Biochemist: The target is the Head protein from Gammaproteobacteria: MFQDTKSLDSPIEDIIQNEPFWPTISINDFVKACRIPPVYNAEQSRNMLIMTMAGVNVDLTGFQQTAESDGYTSLDEMDNKLRKNKALISLYKEAIYQRAKAGLLVHFATLNQKPEAENLAKESKETHEALMTNSQRAIRTILGMTMVTVRLL

The starting minibinder is: SRREARRRRREERGEDAYFEVLKLILQGKEKMKEEARKIVAEEGLSLEEFLEEEMEEAEELYEEGEISEVLYEAEMLVLEAAMEKVRQ

A model of the two together, with the target as the first chain:
């Protein structure tokens, strides 16, 4: 019973709560899907995911406002009613996961000071740019999907 | 690489500009398409050339395993719909 009153006895809670319109995010799902190196502990991943979720939600503010004015209460409801076969949920998670991974990788590049680290930093910067671009692709694809009348089966 | 240079040019322009062009095209109104044409003309592109470049990039990324099948299929569906709007 006493363990139930102390959050310190539990690992970082796996599910990150979100604004009601958006799905919750699982830290374990992110780590597994993106193959996040073990050097990044669960708290680092959680903090990056929280920051990234806030940023992606800001990017999608207009989309959310339009969807809510059309009577949708959640992204999952949109997937179901628009027959998008969970594509909107998958794209939303991809936007977050790519950007969160990009943010974590910068940490490794900035901690090294050896000559070999300079080459790794250049490679990490290129990977960071690719991950950021893929996040932005996912976001604009979400926006485009709701303008297209063809449903995905 | 040429793909890296293409991505840097898009990053310098900003993803907001690419999103605005796509949104204007998909609305389908001639006034909105005219605005989209003005934006891409600053880079020397027609709307068809802009969409073709986006389709080529998505295909290359998918073939190289850099974007998911879900993202690729959804993006191509949106880009094909935009191309239909341009050709109307």
């Amino acid at each position: 019973m006493f363990q139930d009153t102390k959050s310190l006895d539990s690992p970082i809670e796996d599910i990150i709560q979100n604004e009601p319109f958006w799905p919750t995010i699982s830290i374990n799902d992110f780590v597994k899907a993106c193959r996040i190196p073990p050097v990044y502990n669960a708290e680092q991943s959680r903090n990056m995911l929280i920051m990234t979720m806030a940023g992606v939600n800001v990017d999608l503010t207009g989309f959310q406002q339009t969807a809510e004015s059309d009577g949708y209460t959640s992204l999952d409801e949109m997937d179901n009613k628009l027959r998008k076969n969970k594509a909107l949920i998958s794209l939303y998670k991809e936007a977050i996961y790519q950007r969160a991974k990009a943010g974590l990788l910068v940490h490794f590049a900035t901690l090294n000071q050896k000559p070999e680290a300079e080459n790794l930093a250049k490679e990490s910067k290129e990977t960071h740019e690719a991950l950021m671009t893929n996040s932005q692709r996912a976001i604009r694809t979400i926006l485009g999907m709701t303008m297209v009348t063809v449903r995905l089966l | 690489s040429r793909r890296e240079a293409r991505r840097r040019r898009r990053e310098e322009r900003g993803e907001d500009a690419y999103f605005e062009v796509l949104k204007l095209i998909l609305q389908g109104k001639e006034k909105m398409k005219e605005e989209a044409r003005k934006i891409v003309a600053e880079e020397g592109l027609s709307l068809e050339e802009f969409l073709e470049e986006e389709m080529e990039e998505a295909e290359e990324l998918y073939e190289e395993g850099e974007i998911s099948e879900v993202l690729y299929e959804a993006e191509m569906l949106v880009l094909e719909a935009a191309m239909e709007k341009v050709r109307q």

Structural biologist: Every structure and binding outcome here is computed, and none is measured in an assay.

Biochemist: If the binder were built with Glu75Phe, would it beat the starting design, our reference?

Structural biologist: Probably not; it is predicted to fall short. Glu75, in the binder's fifth helix, forms salt bridges with target Arg137 and Arg140. Phenylalanine cannot pair with those charges, which may be why the variant finds no reliable placement.

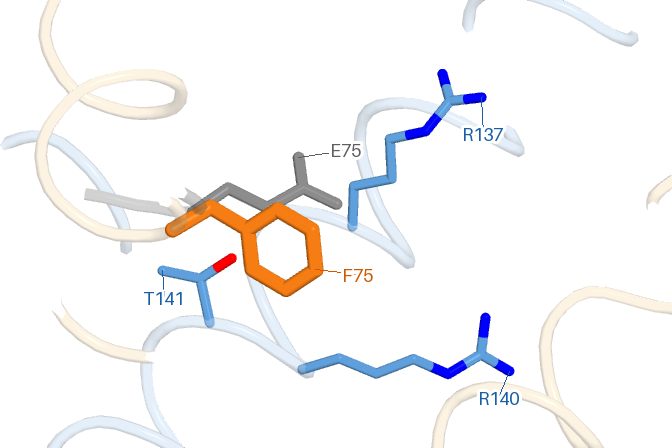
Glu75Phe beside target Arg137, Arg140 and Thr141, with the old side chain gray, the new one orange and target residues blue. In every panel, a dashed line is a polar contact in that particular model; only those that persist from model to model count as bonds in the text.

Biochemist: How would you tag Glu11Lys with Phe19Asn: better, worse or tie?

Structural biologist: Better, by prediction, so this becomes the reference. In the first helix, Lys11 turns a like-charge encounter with target Glu129 into a salt bridge. In the second, Asn19 keeps phenylalanine's contact with target Arg140 but leaves Leu143. The charge reversal looks helpful, though this pair cannot separate the effects.

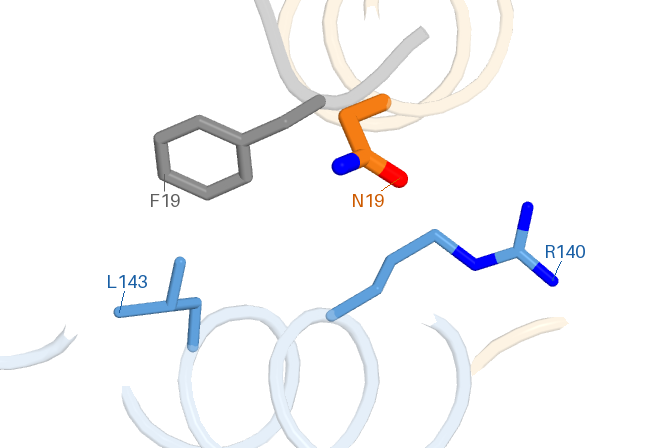
Phe19Asn with target Arg140 and Leu143.

Biochemist: Hypothetically, would Glu57Tyr with Glu66Leu weaken or strengthen binding?

Structural biologist: It is predicted to weaken it greatly. In the fourth helix, Tyr57 leans on target Arg137, which glutamate only grazed. In the following loop, residue 66 moves its backbone hydrogen bond from target Gln98 to Asn134. The binder's Lys11 also loses its salt bridge. Either swap could be responsible.

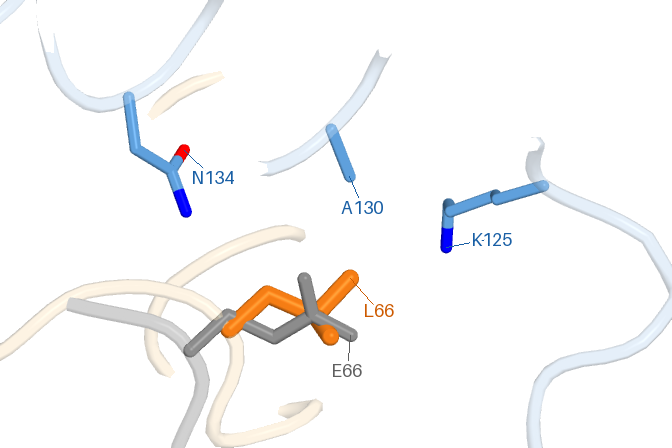
Glu66Leu with target Lys125, Ala130 and Asn134.

Biochemist: Should Gln27Glu with Leu71Thr go into affinity maturation?

Structural biologist: No; predicted binding drops sharply. Residue 27, in the second helix, touches target Met147 either way. Leu71, in the fifth, nestles among target Leu91, Glu94, Arg137, Ala138 and Thr141, whereas threonine only meets Leu91 and hydrogen-bonds to Glu94. The binder shifts and its loop loses contacts. I suspect an underfilled pocket, although Glu27 may contribute.

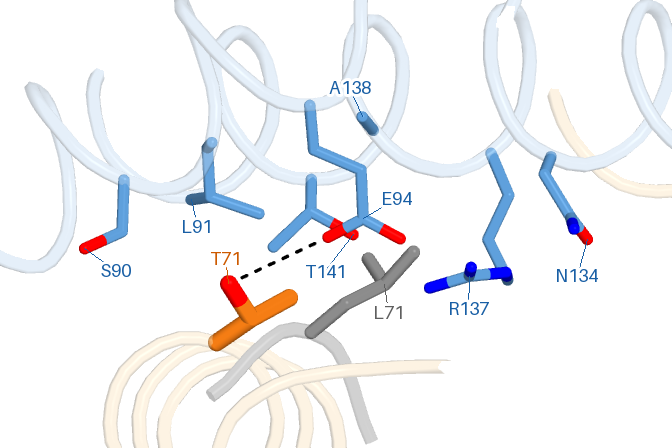
Leu71Thr among target Leu91, Glu94, Arg137, Ala138 and Thr141.

Biochemist: Would a binder made with Glu15Lys outdo the reference?

Structural biologist: Probably not; they come out even, and the reference stays. Both side chains reach from the second helix to target Gln136, so the sign of the charge seems unimportant here.

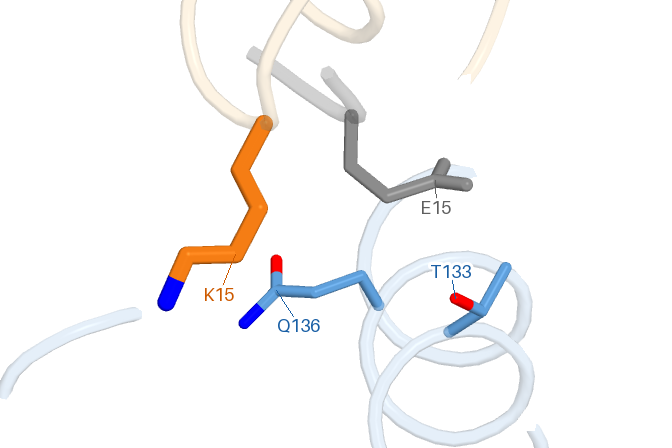
Glu15Lys near target Thr133 and Gln136.

Biochemist: Better, worse or tie for Asn19Phe?

Structural biologist: A predicted tie, so Asn19 stays. The restored ring trades target Arg140 for Leu143, and binder Lys85 gains contact with target Arg151. Since undoing this swap costs nothing evident, Lys11 probably supplied the earlier gain.

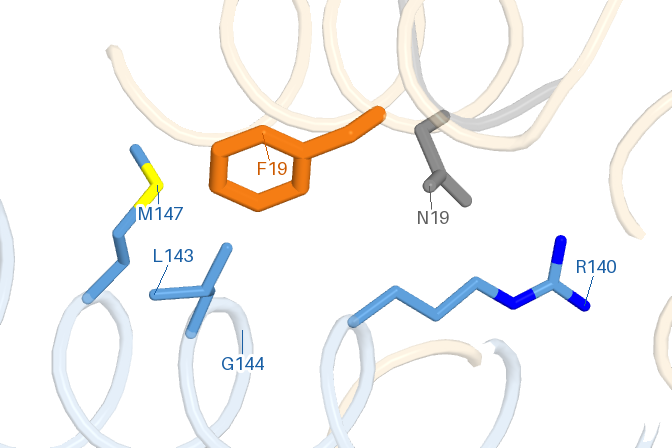
Asn19Phe with target Arg140, Leu143, Gly144 and Met147.

Biochemist: What would Ala81Met do to binding?

Structural biologist: It is expected to make it much worse. Ala81, in the fifth helix, just brushes target Val148. Methionine presses against it, while the backbone hydrogen bond from binder Glu66 to target Gln98 disappears. Extra bulk may keep the helix from seating properly.

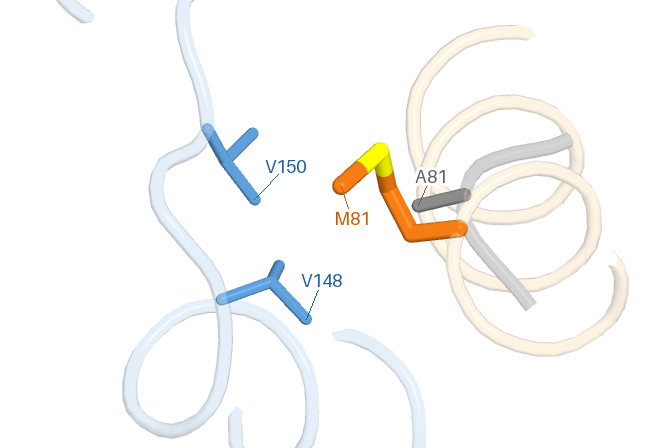
Ala81Met beside target Val148 and Val150.

Biochemist: Is Val78Ile worth taking into maturation?

Structural biologist: No; it badly undermines modelled binding. Val78, on the same helix, rests against target Gly144 and Met145. Isoleucine also reaches Thr141 and Val148, but the binder shifts. Glycine's lack of a side chain lets helices approach closely, and that snug fit apparently cannot spare room for another carbon.

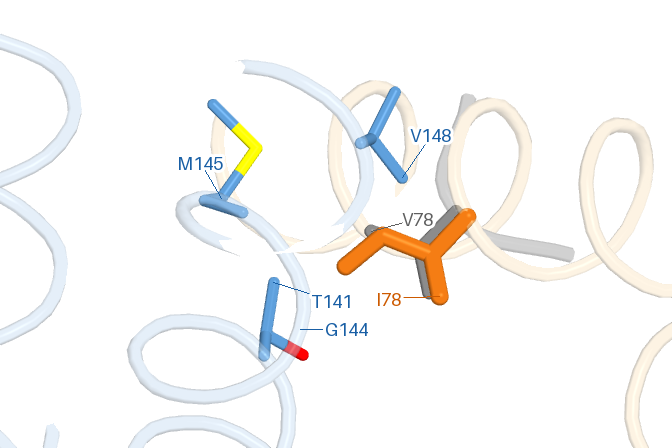
Val78Ile against target Thr141, Gly144, Met145 and Val148.

Biochemist: Suppose we built Glu57Gly with Glu75Asp. Would it overtake the reference?

Structural biologist: Probably not; it is predicted to fall far short, with no dependable binding arrangement. Glu57 only skims target Arg137, but glycine could loosen its helix. Asp75 keeps the charge yet may be too short to bridge target Arg137 and Arg140. Neither swap can be blamed alone.

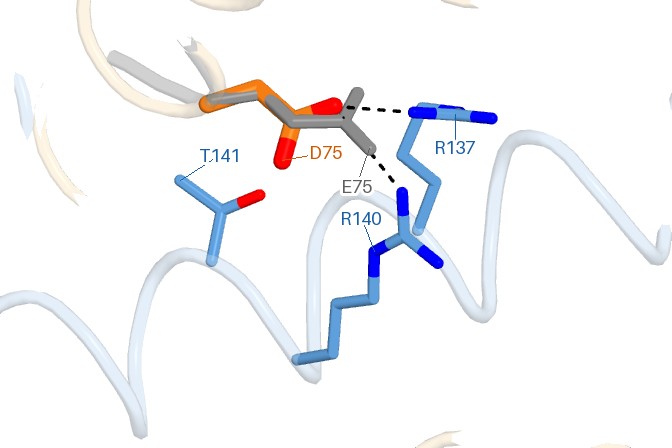
Glu75Asp near target Arg137, Arg140 and Thr141.

Biochemist: Which tag does Leu71Glu get?

Structural biologist: Worse, by a wide predicted margin, and its position on the target becomes uncertain. It would put a negative charge into leucine's largely nonpolar pocket, beside target Glu94. Together with the threonine variant, this suggests the site needs hydrophobic filling.

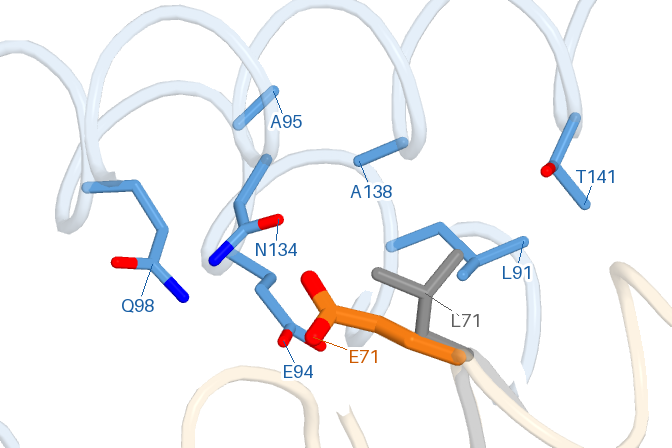
Leu71Glu, laid onto the earlier design's pose, among target Leu91, Glu94, Ala138 and Thr141.

Biochemist: In principle, would Glu15Ala help or hurt?

Structural biologist: It is predicted to hurt. Alanine still touches target Gln136, so the contacts don't explain the loss. Given that lysine was tolerated, a long or polar side chain may matter more than which charge it carries.

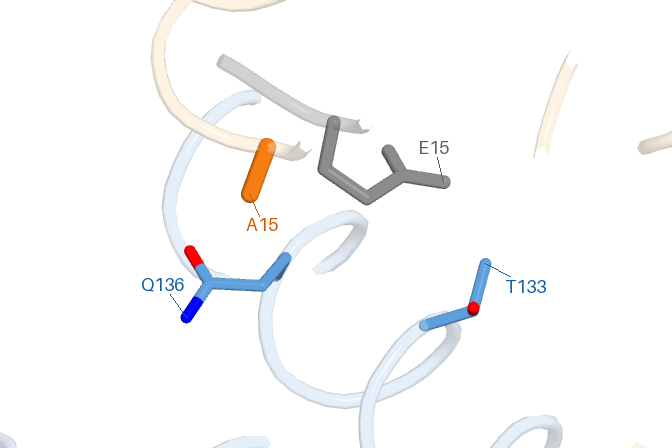
Glu15Ala near target Thr133 and Gln136.

Biochemist: Does Glu66Leu with Leu77Lys belong in the maturation round?

Structural biologist: Yes; it seems to boost computed binding and becomes the reference. Leu66 keeps the backbone hydrogen bond to target Gln98, adds one to Asn134, and lies against Lys125 and Glu126 in a target loop. Residue 77, in the fifth helix, makes no lasting target contact either way. Leu66 is the likelier contributor, which casts suspicion on its earlier partner, Tyr57, though neither is isolated.

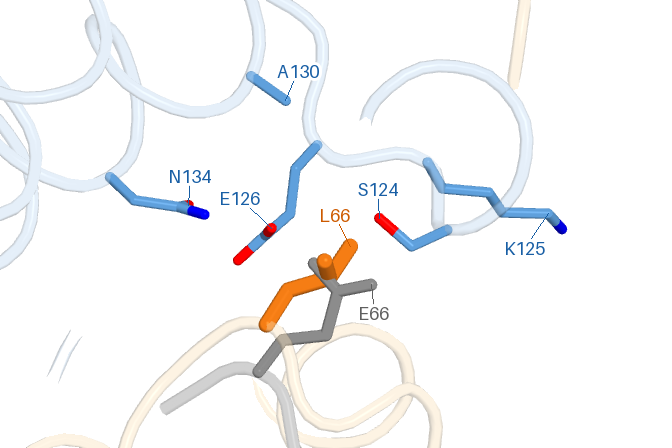
Glu66Leu with target Lys125, Glu126 and Asn134.

Biochemist: If made, would Lys23Met with Glu64Asp bind better than that?

Structural biologist: Most likely, yes, and this predicted gain makes it the reference. In the second helix, residue 23 moves from target Met147 to Leu143, a natural partner for nonpolar methionine. Asp64, in the fourth, keeps the salt bridge to target Lys125 and now also nestles against it. Binder Leu66 loses its bond to target Asn134. Either swap could supply the benefit.

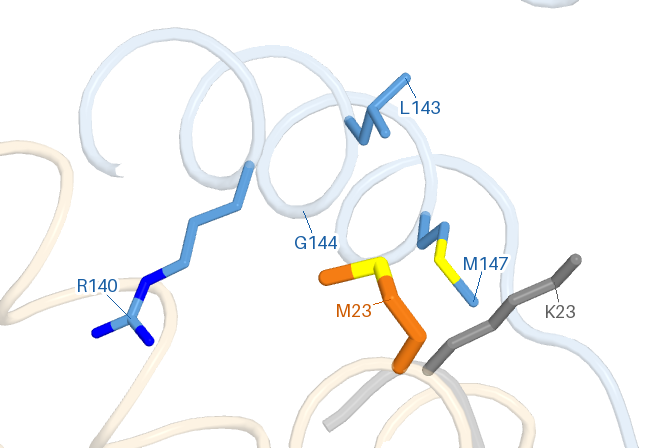
Lys23Met with target Arg140, Leu143 and Met147.

Biochemist: And your tag for Arg10Glu with Ala81Leu?

Structural biologist: Far worse, as predicted binding goes. Glu10 removes a positive charge from the first helix near target Arg137 and Arg140, but finds no steady partner. Leu81 touches target Val148, as alanine does in this reference. Binder Asp64 loses target Lys125, and binder Glu15 loses target Thr133. The methionine result points toward crowding at 81, without clearing Glu10.

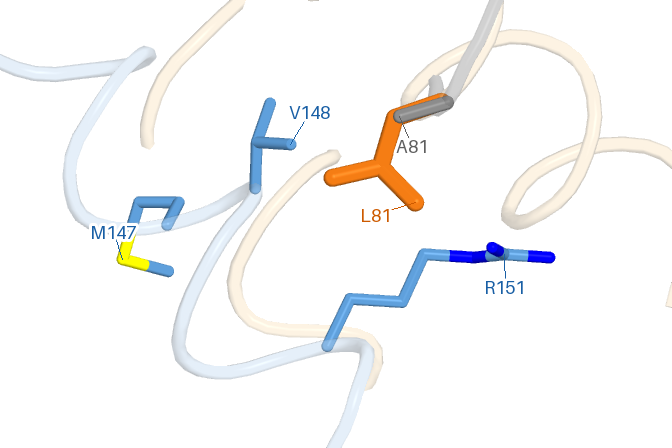
Ala81Leu near target Met147, Val148 and Arg151.

Biochemist: Would Leu66Ile make a stronger or weaker binder?

Structural biologist: Weaker, the predictions say. The backbone hydrogen bond to target Gln98 survives, but contact with Lys125 and Glu126 goes. Isoleucine branches closer to the backbone, so leucine's shape appears to matter as well as its greasiness.

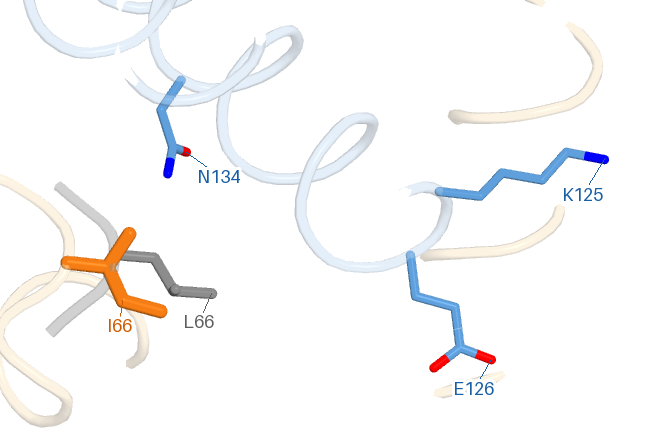
Leu66Ile with target Lys125, Glu126 and Asn134.

Biochemist: Would you send Val70Leu with Lys85Leu into maturation?

Structural biologist: No; it lowers expected binding. In the fifth helix, Leu70 meets target Ala87, Ser90 and Leu91, just as valine does. Farther along, Leu85 replaces a like-charge encounter with target Arg151 by direct contact. That sounds favorable, so the contacts leave the loss unexplained.

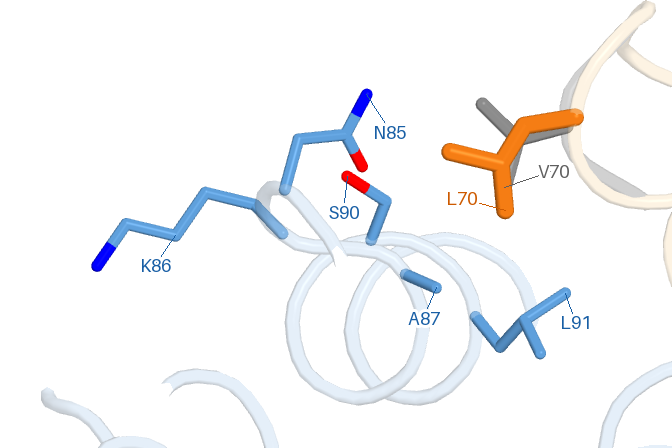
Val70Leu beside target Ala87, Ser90 and Leu91.

Biochemist: Would a binder carrying Tyr18Ser surpass the reference?

Structural biologist: Most likely, yes; it is predicted to bind better and takes over as the reference. Both residues, in the second helix, make only glancing contact with target Arg140. Removing the ring might give neighbors room, but the contacts show no clear cause.

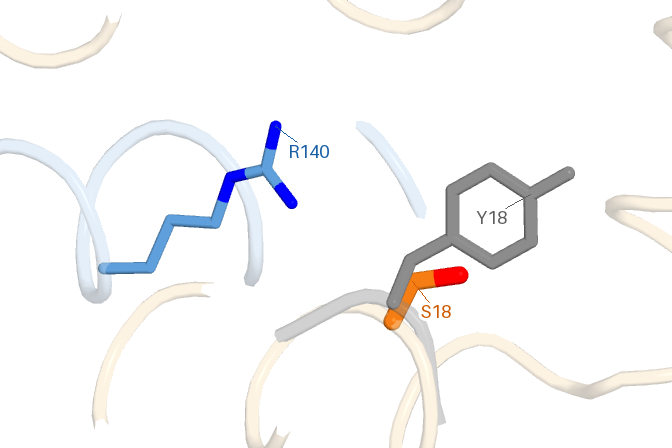
Tyr18Ser near target Arg140.

Biochemist: Is Leu22Ile better, worse or a tie?

Structural biologist: Worse, in the prediction. Both side chains reach target Arg140 from the second helix, but with isoleucine, neighboring binder Met23 loses its own contact with that arginine. The altered branching may disturb how they fit together.

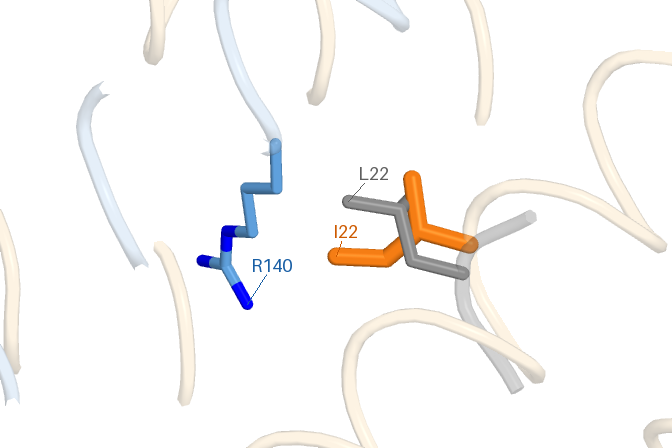
Leu22Ile against target Arg140.

Biochemist: Which design is best overall?

Structural biologist: The Tyr18Ser variant, which also carries Glu11Lys, Phe19Asn, Lys23Met, Glu64Asp, Glu66Leu and Leu77Lys. It is predicted to bind far better than the start, with a confidently modelled interface.

Its sequence is: SRREARRRRRKERGEDASNEVLMLILQGKEKMKEEARKIVAEEGLSLEEFLEEEMEEAEELYEDGLISEVLYEAEMKVLEAAMEKVRQ

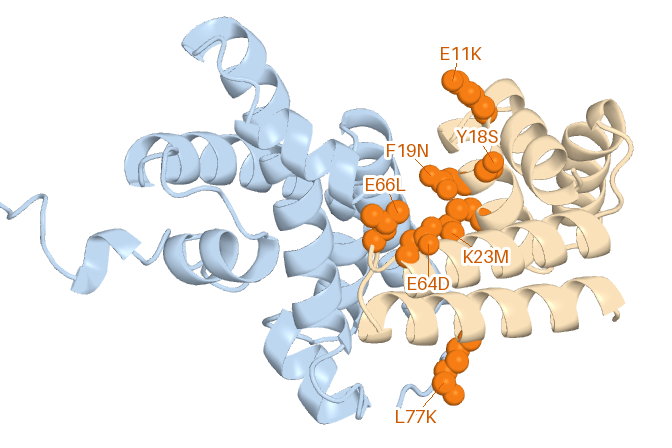
The final complex, with the target pale blue, the binder pale orange and side chains that differ from the start as orange spheres.

Biochemist: So what does this target want from a binder?

Structural biologist: The predictions favor a closely fitted fifth helix. Binder Leu71 fills the pocket around target Leu91, Ala138 and Thr141, while compact Val78 and Ala81 sit against target Gly144, Met145 and Val148. Negative charge suits the target's arginines: binder Glu75 bridges Arg137 and Arg140, and Glu54 also pairs with Arg140.

Around that core, they favor leucine at binder positions 22 and 66, serine over tyrosine at 18, and a long polar residue at 15. Binder Met23 against target Leu143 and Asp64 against target Lys125 are supported only as a pair. Lys11 probably helped, although its salt bridge is absent from the final model.

They argue against polar residues at binder position 71, losing glutamate at 75, and added bulk at 78 or 81, where touching more of the target comes with poorer predicted binding.